Designing a minibinder for a DUF2794 domain-containing protein

A tyrosine sits in the middle of the binding site on this target, a DUF2794 domain-containing protein. It offers its backbone to a strand of the 73-residue minibinder and its ring to the binder's first helix, which also lies against a target helix.

Target sequence: MTNLYRLADQRARRRIVSFDRRELSRLLNLYSMRVASGEWRDYAIDFRPGMAIFSIFRHTAEQPLFAIAKVPGTSGGGYMVYNGPRKLAHGDSLEDVLRVFDRKLRLLLS

Starting binder sequence: SRIRRETRRYLLPAPDPLAVPQRLARALVEANERRAAASGGDTAGRVTSIRFRAPAEDDPDTATLEIELNVPQ

In silico complex, binder last:
């Protein structure tokens, strides 16, 4: 029975995943606030089978500073935030995982 | 397959390099949502990637928007 659940998850991951309008507005608003302060410069948005990714770059580097991933069907929730290989947040709500960028939380992580 | 991936690059003037690329990115994502809903998942003409690059130090007046999309063969 475990293999049946993994097969269903794999099928769900084959569909192209996108950020919806509310999600995109939230991500772009966060980006805009941080660009105004000079912390973030570039962004990228990727729509892939099984996941969507919003990437944030501090410089014109090819490696992102942060990545916000939407991966429906993932155990533990479909939203994740990464700093390189380090997972900073994981949950069922985009709002909740984006709280890692709260000023108090960023001070604790740095 | 009848679909190819194509990359398009747009050079954008810098007086407000953030507002124009963000409006374009939002419009492209919204068009993808409408296209996906109408086609039942057909990806032809769909944007797969958007990359905004801020102006470089040696060309401070120009930003770039790179767009990758699926095109019919």
């Amino acid at each position: 029975m475990t293999n049946l659940y993994r097969l269903a998850d794999q099928r769900a991951r084959r569909r192209i995943v996108s950020f919806d309008r509310r999600e995109l507005s939230r991500l772009l608003n966060l980006y805009s606030m941080r660009v105004a302060s000079g912390e973030w410069r570039d962004y990228a948005i990727d729509f892939r089978p099984g996941m969507a990714i919003f990437s944030i770059f501090r410089h014109t580097a090819e490696q992102p500073l942060f990545a916000i991933a939407k991966v429906p069907g993932t155990s533990g929730g479909g939203y994740m935030v990464y700093n390189g290989p380090r997972k900073l947040a994981h949950g069922d709500s985009l709002e909740d995982v984006l709280r890692v960028f709260d000023r108090k939380l960023r001070l604790l992580l740095s | 397959s009848r679909i190819r991936r194509e990359t398009r690059r747009y050079l954008l003037p810098a007086p407000d390099p953030l507002a124009v690329p963000q409006r374009l990115a939002r419009a492209l994502v919204e068009a993808n949502e409408r296209r996906a809903a109408a086609s039942g998942g057909d990806t032809a003409g769909r944007v797969t990637s958007i990359r905004f690059r801020a102006p470089a130090e040696d060309d401070p007046d120009t930003a770039t928007l790179e767009i990758e999309l699926n095109v019919p063969q």

All structures here are predicted, and every shift in binding is a computer model's assessment of them, not a measurement. Each step alters the running best, which at first is the starting binder.

What does A25T/R46W do, given that binder Ala25 in the helix grazes target Leu24 and Tyr43, and binder Arg46 in a loop rests on target Ile16? Computed binding goes up, and this becomes the running best. Thr25 hydrogen-bonds to Tyr43, Trp46 lies against Ile16, and binder Arg26 gains a hydrogen bond to target Ser25. The new hydroxyl and a more hydrophobic partner for Ile16 could both contribute.

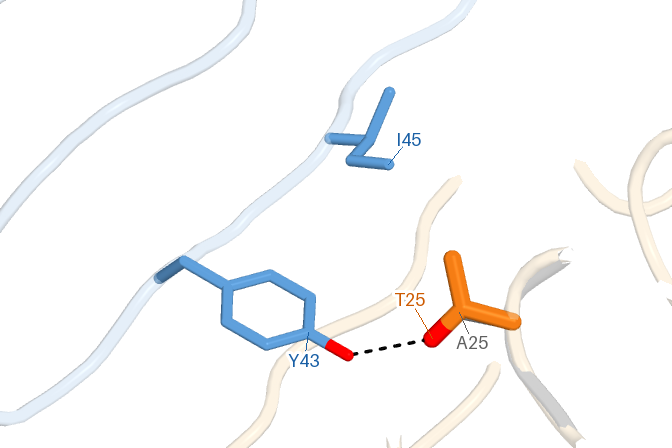
A25T is shown near target Tyr43 and Ile45, with the old side chain gray, the new one orange and target residues blue. In every panel, a dashed line is a polar contact in that particular model; a bond that most other predictions lack is treated as absent in the text.

How does T25K/T48K fare, when binder Thr25 hydrogen-bonds to target Tyr43 and binder Thr48 pairs its backbone with target Phe47? Predicted affinity decreases sharply, so the running best stays. Lys48 keeps the backbone bond, but Lys25 leaves Tyr43 for target Leu28. The binder shifts and loses its hydrogen bonds to target Ser25 and Ser32. A long, charged side chain probably fits poorly where threonine sat.

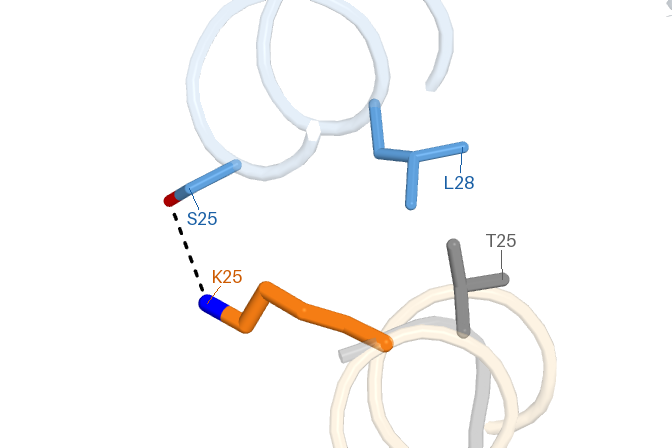
T25K is shown by target Ser25 and Leu28, with the old binder laid onto the new pose.

What follows from F52L/R53K in the binder's strand, where Phe52 meets target Tyr43 through both backbone and side chain, and Arg53 leans on target Asp42? Computed binding holds about level, and the pair is not kept. Leu52 and Lys53 make the same contacts as their predecessors, suggesting that position 52 does not need an aromatic ring.

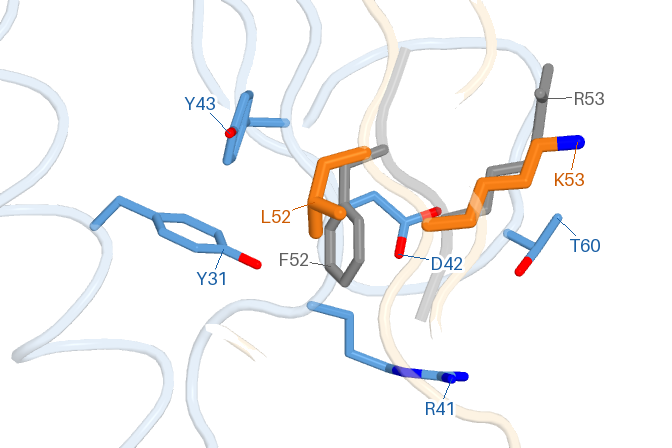
F52L/R53K is shown with target Tyr31, Arg41, Asp42, Tyr43 and Thr60.

Does R2P/Q22D matter, when binder Arg2 has no steady target contact and binder Gln22 touches target Leu28 and hydrogen-bonds to target Ser32? Predicted affinity is essentially unchanged, and the running best stands. Pro2 likewise makes no lasting contact, while the shorter Asp22 only brushes Leu28 and loses the Ser32 bond. That bond appears dispensable on its own.

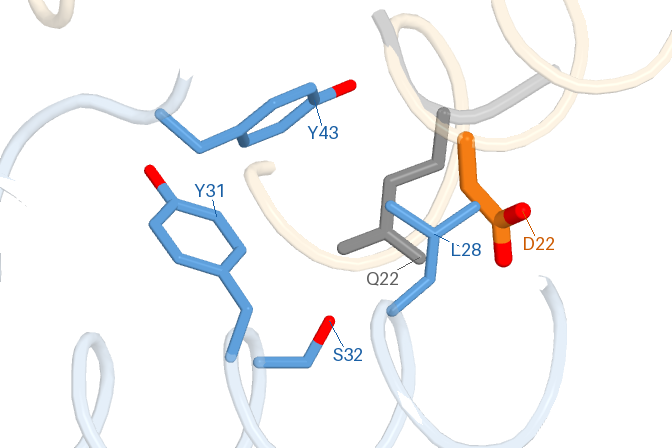
Q22D is shown among target Leu28, Tyr31, Ser32 and Tyr43.

What about R26K/F52Q, with binder Arg26 lying across target Leu24, Ser25 and Leu28, and binder Phe52 against target Tyr43? There is little movement in computed binding, and neither change is retained. Lys26 keeps both leucine contacts but not the hydrogen bond to Ser25. Gln52 adds a hydrogen bond to Tyr43, while binder Pro55 loses its backbone bond to target Arg41. The gains and losses may offset each other, or each may be small.

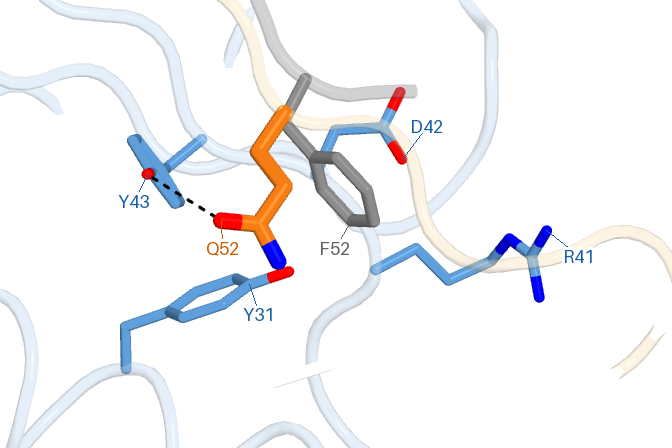
F52Q is shown beside target Tyr31, Arg41, Asp42 and Tyr43.

What happens with T43F/S49I, where binder Thr43 skims target Ile16 and binder Ser49 hydrogen-bonds to target Asp46? Predicted affinity stays about the same, leaving the running best in place. Phe43 finds no steady partner, and Ile49 trades the hydrogen bond for faint contact with target Ile45, Asp46 and Phe47. Added hydrophobic surface presumably offers little unless the target buries it.

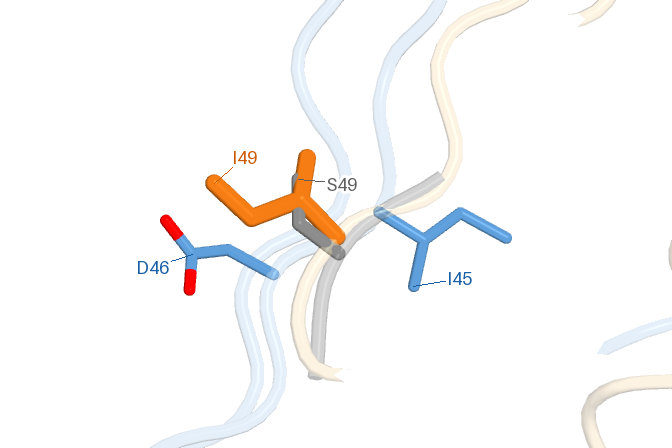
S49I is shown next to target Ile45 and Asp46.

How does the design respond to V47I/F52V, when binder Val47 lightly touches target Phe47 and binder Phe52 pairs with and rests against target Tyr43? Predicted affinity increases, and both changes join the running best. The new residues keep the old contacts, while binder Arg51 gains a hydrogen bond to the backbone of target Ala61 and binder Leu18 moves from target Ser32 to Tyr31. Valine, branched at its beta carbon, favors strands and may steady the pairing, though Ile47 could share the credit.

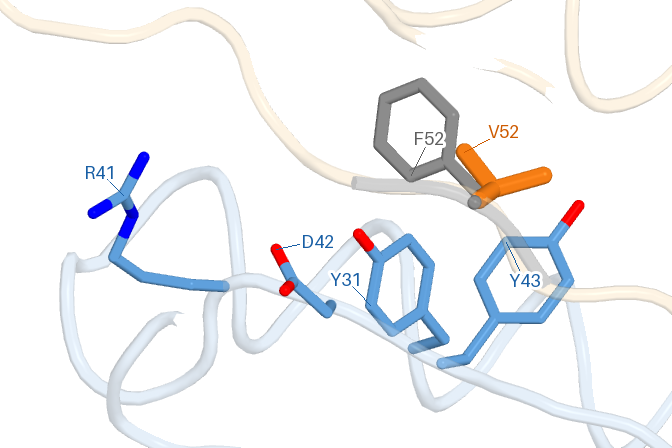
F52V is shown with target Tyr31, Arg41, Asp42 and Tyr43.

What comes of A54M/A56T in a binder loop, where Ala54 rests on target Arg41 and makes a backbone hydrogen bond to target Asp42, and Ala56 just reaches Arg41? Computed binding is much as before, so both alanines stay. Met54 and Thr56 repeat the old contacts, and their extra atoms seem to find nothing more to hold.

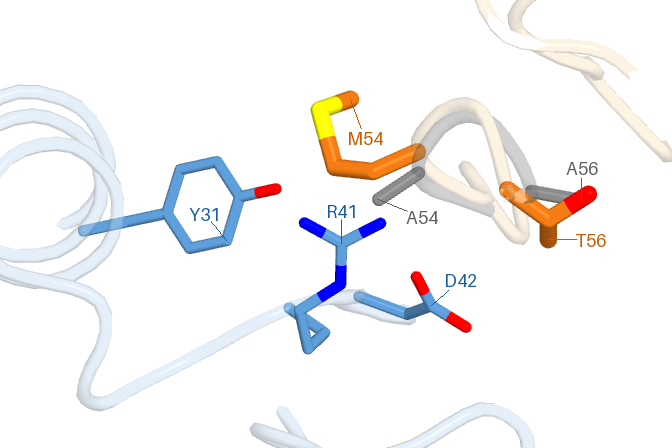
A54M/A56T is shown near target Tyr31, Arg41 and Asp42.

What is the effect of T25F/S49V, when binder Thr25 and Ser49 hydrogen-bond to target Tyr43 and Asp46, respectively? Computed binding goes down steeply, and the pair is set aside. Phe25 contacts target Leu24, Tyr43 and Ile45, and Val49 touches Asp46, but both hydrogen bonds vanish, as does binder Arg51's bond to target Ala61. Since isoleucine was tolerated at 49, the bulky ring at 25 is the likelier cause. Touching more residues need not mean fitting better.

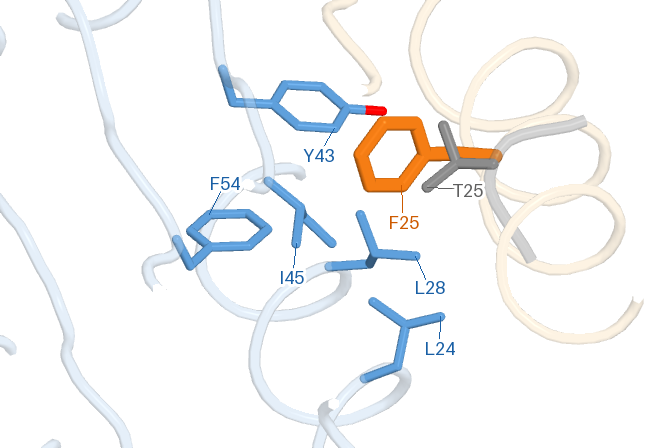
T25F is shown among target Leu24, Leu28, Tyr43, Ile45 and Phe54.

Where does S49R/V52I lead, starting from binder Ser49's hydrogen bond to target Asp46 and binder Val52's contact with target Tyr43? It leaves predicted affinity about level and is not carried forward. Arg49 forms a salt bridge with Asp46, and Ile52 behaves like valine. The charge pair may only repay the cost of shedding water and ordering a long side chain.

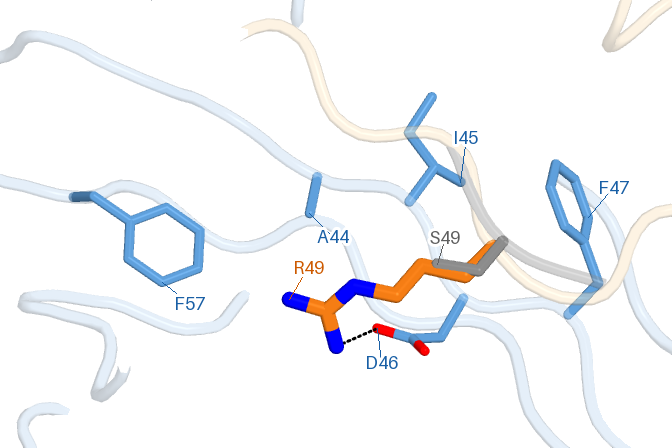
S49R is shown with target Ala44, Ile45, Asp46, Phe47 and Phe57.

How does P21W/T48H compare, given that binder Pro21 grazes target Tyr43 and binder Thr48 pairs with the backbone of target Phe47? Predicted affinity decreases, and the running best is unaltered. Trp21 still only grazes Tyr43 and His48 keeps the backbone bond, while binder Ser49 loses its hydrogen bond to target Asp46. That bond was expendable earlier, so the contacts explain little. Losing a strand-favoring threonine or adding poorly buried bulk might be responsible.

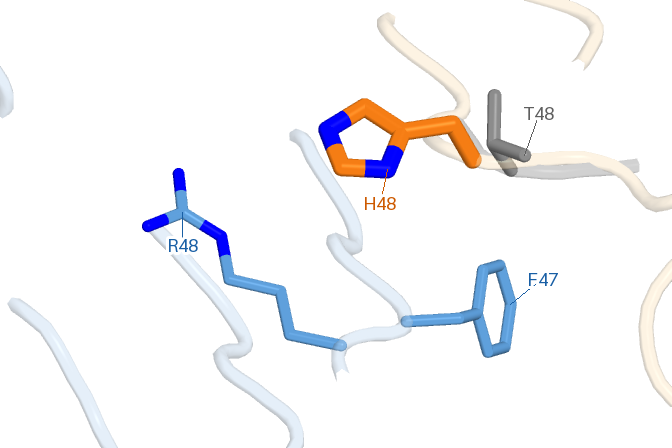
T48H is shown beside target Phe47 and Arg48.

What does V52W/R53E bring, where binder Val52 sits against target Tyr43 and binder Arg53 against target Asp42? Computed binding goes down, so neither change is kept. Trp52 and Glu53 retain the same partners, but an acid now lies beside Asp42. Charge repulsion is a plausible cause, and tryptophan may also suit this strand less well than valine.

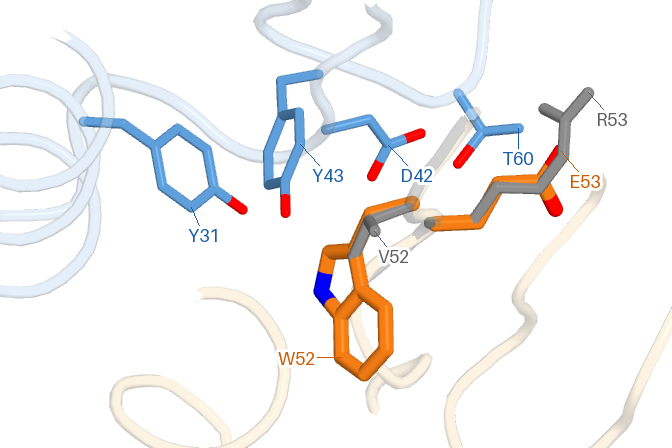
V52W/R53E is shown with target Tyr31, Asp42, Tyr43 and Thr60.

What happens under R26N/E30P, when binder Arg26 spans target Leu24, Ser25 and Leu28, and binder Glu30 forms a salt bridge with target Arg21? A large decrease in predicted affinity follows, and the running best stays. Asn26 makes only glancing contact with Arg21 and Leu24, Pro30 has no steady partner, and the hydrogen bonds to target Ser25 and Ser32 disappear. Proline lacks the backbone hydrogen needed within a helix, so distortion may compound these losses.

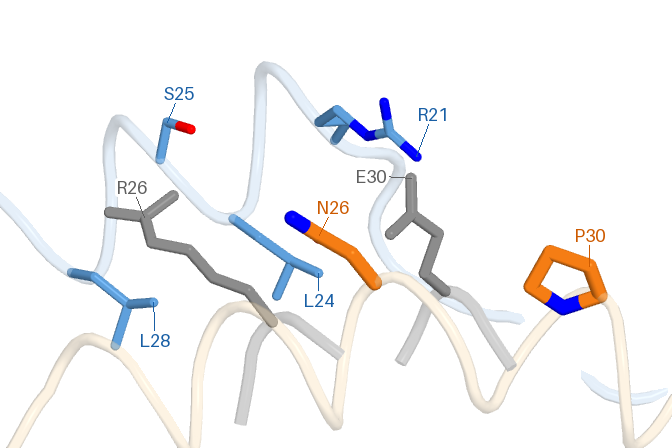
R26N/E30P is shown facing target Arg21, Leu24, Ser25 and Leu28.

Does N32D/E33I make a difference, with binder Asn32 brushing target Phe47 and binder Glu33 skirting the target from Ser18 to Arg21? Computed binding goes down, and the pair is dropped. Asp32 loses steady contact, while Ile33 faintly touches only target Ser18 and Phe19. Such light contacts do not settle the cause, though both new residues tend to favor helices less than alanine or leucine and may strain this one.

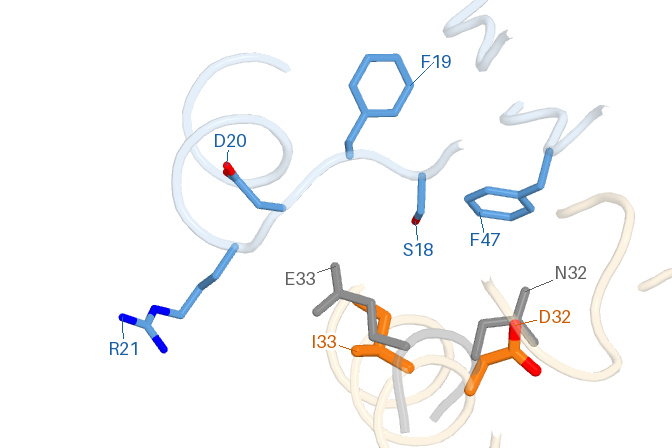
N32D/E33I is shown near target Ser18, Phe19, Asp20, Arg21 and Phe47.

And what of P21A/E33A, where binder Pro21 just reaches target Tyr43 and binder Glu33 skirts that same stretch around target Asp20? Predicted affinity increases, making this the running best. Ala21 still grazes Tyr43 and Ala33 has no steady contact, so no new interaction accounts for the gain. Alanine may stabilize the helix, and removing an acid near Asp20 might help, although that was not enough in the variant with Ile33.

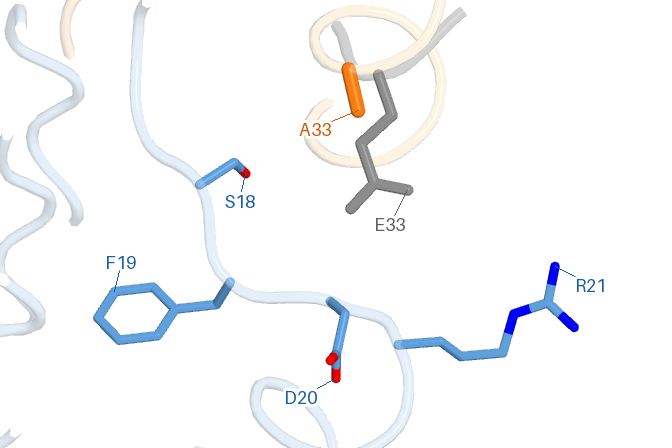
E33A is shown by target Ser18, Phe19, Asp20 and Arg21.

What results from V52I/A56T, with binder Val52 paired to target Tyr43 and binder Ala56 lightly touching target Arg41? Computed binding hardly moves, and the running best is retained. Ile52 and Thr56 preserve those contacts. As before, isoleucine and valine appear interchangeable at position 52.

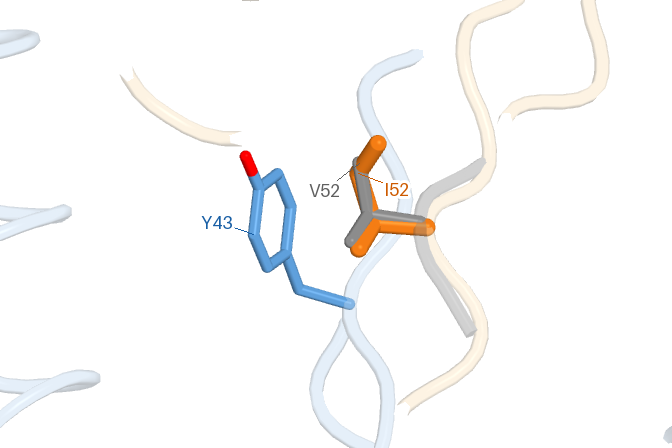
V52I is shown against target Tyr43.

The best design overall carries P21A/A25T/E33A/R46W/V47I/F52V. Its predicted affinity is far higher than that of the start, and its interface is modelled with confidence.

Final binder sequence: SRIRRETRRYLLPAPDPLAVAQRLTRALVEANARRAAASGGDTAGWITSIRVRAPAEDDPDTATLEIELNVPQ

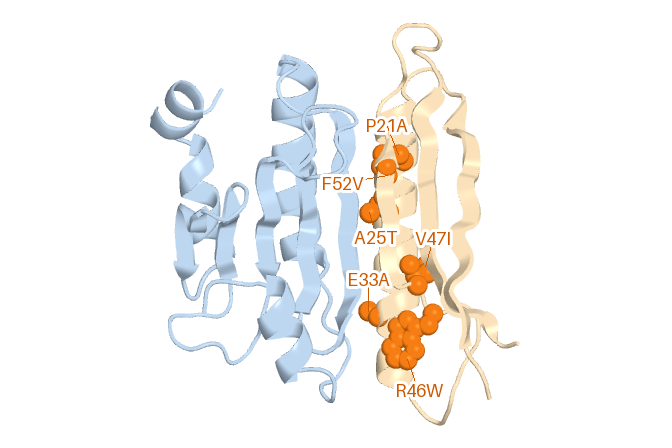
The whole final complex is shown with the target pale blue, the binder pale orange and the side chains that differ from the start as orange spheres.

The predictions favor a binder that pairs a strand with the target's own, through backbone bonds from binder positions 48, 50 and 52 to target Phe47, Ile45 and Tyr43. Valine or isoleucine suits position 52, and threonine is the safest choice seen at 48. Binder Arg51 and Arg53 both form salt bridges with target Asp42 in the final model, so positive charge is favored there. In the binder's loops, Trp46 covers target Ile16, and positions 54 and 55 add backbone bonds. Position 49 accepts varied side chains.

Along the binder's helix, the predictions favor a small hydrogen-bonding threonine at 25 for target Tyr43, a long arginine or lysine at 26 across target Leu24 and Leu28, a hydrophobic valine at 29 against target Leu24 and Phe47, and glutamate at 30 opposite target Arg21. Alanines suit the fringe at 21 and 33. Because the changes came in pairs, individual blame is uncertain, but computed binding argues most strongly against bulk at 25 and against a short residue at 26 combined with proline at 30. It also disfavors the pairs P21W/T48H and N32D/E33I, and tryptophan at 52 together with an acid facing target Asp42.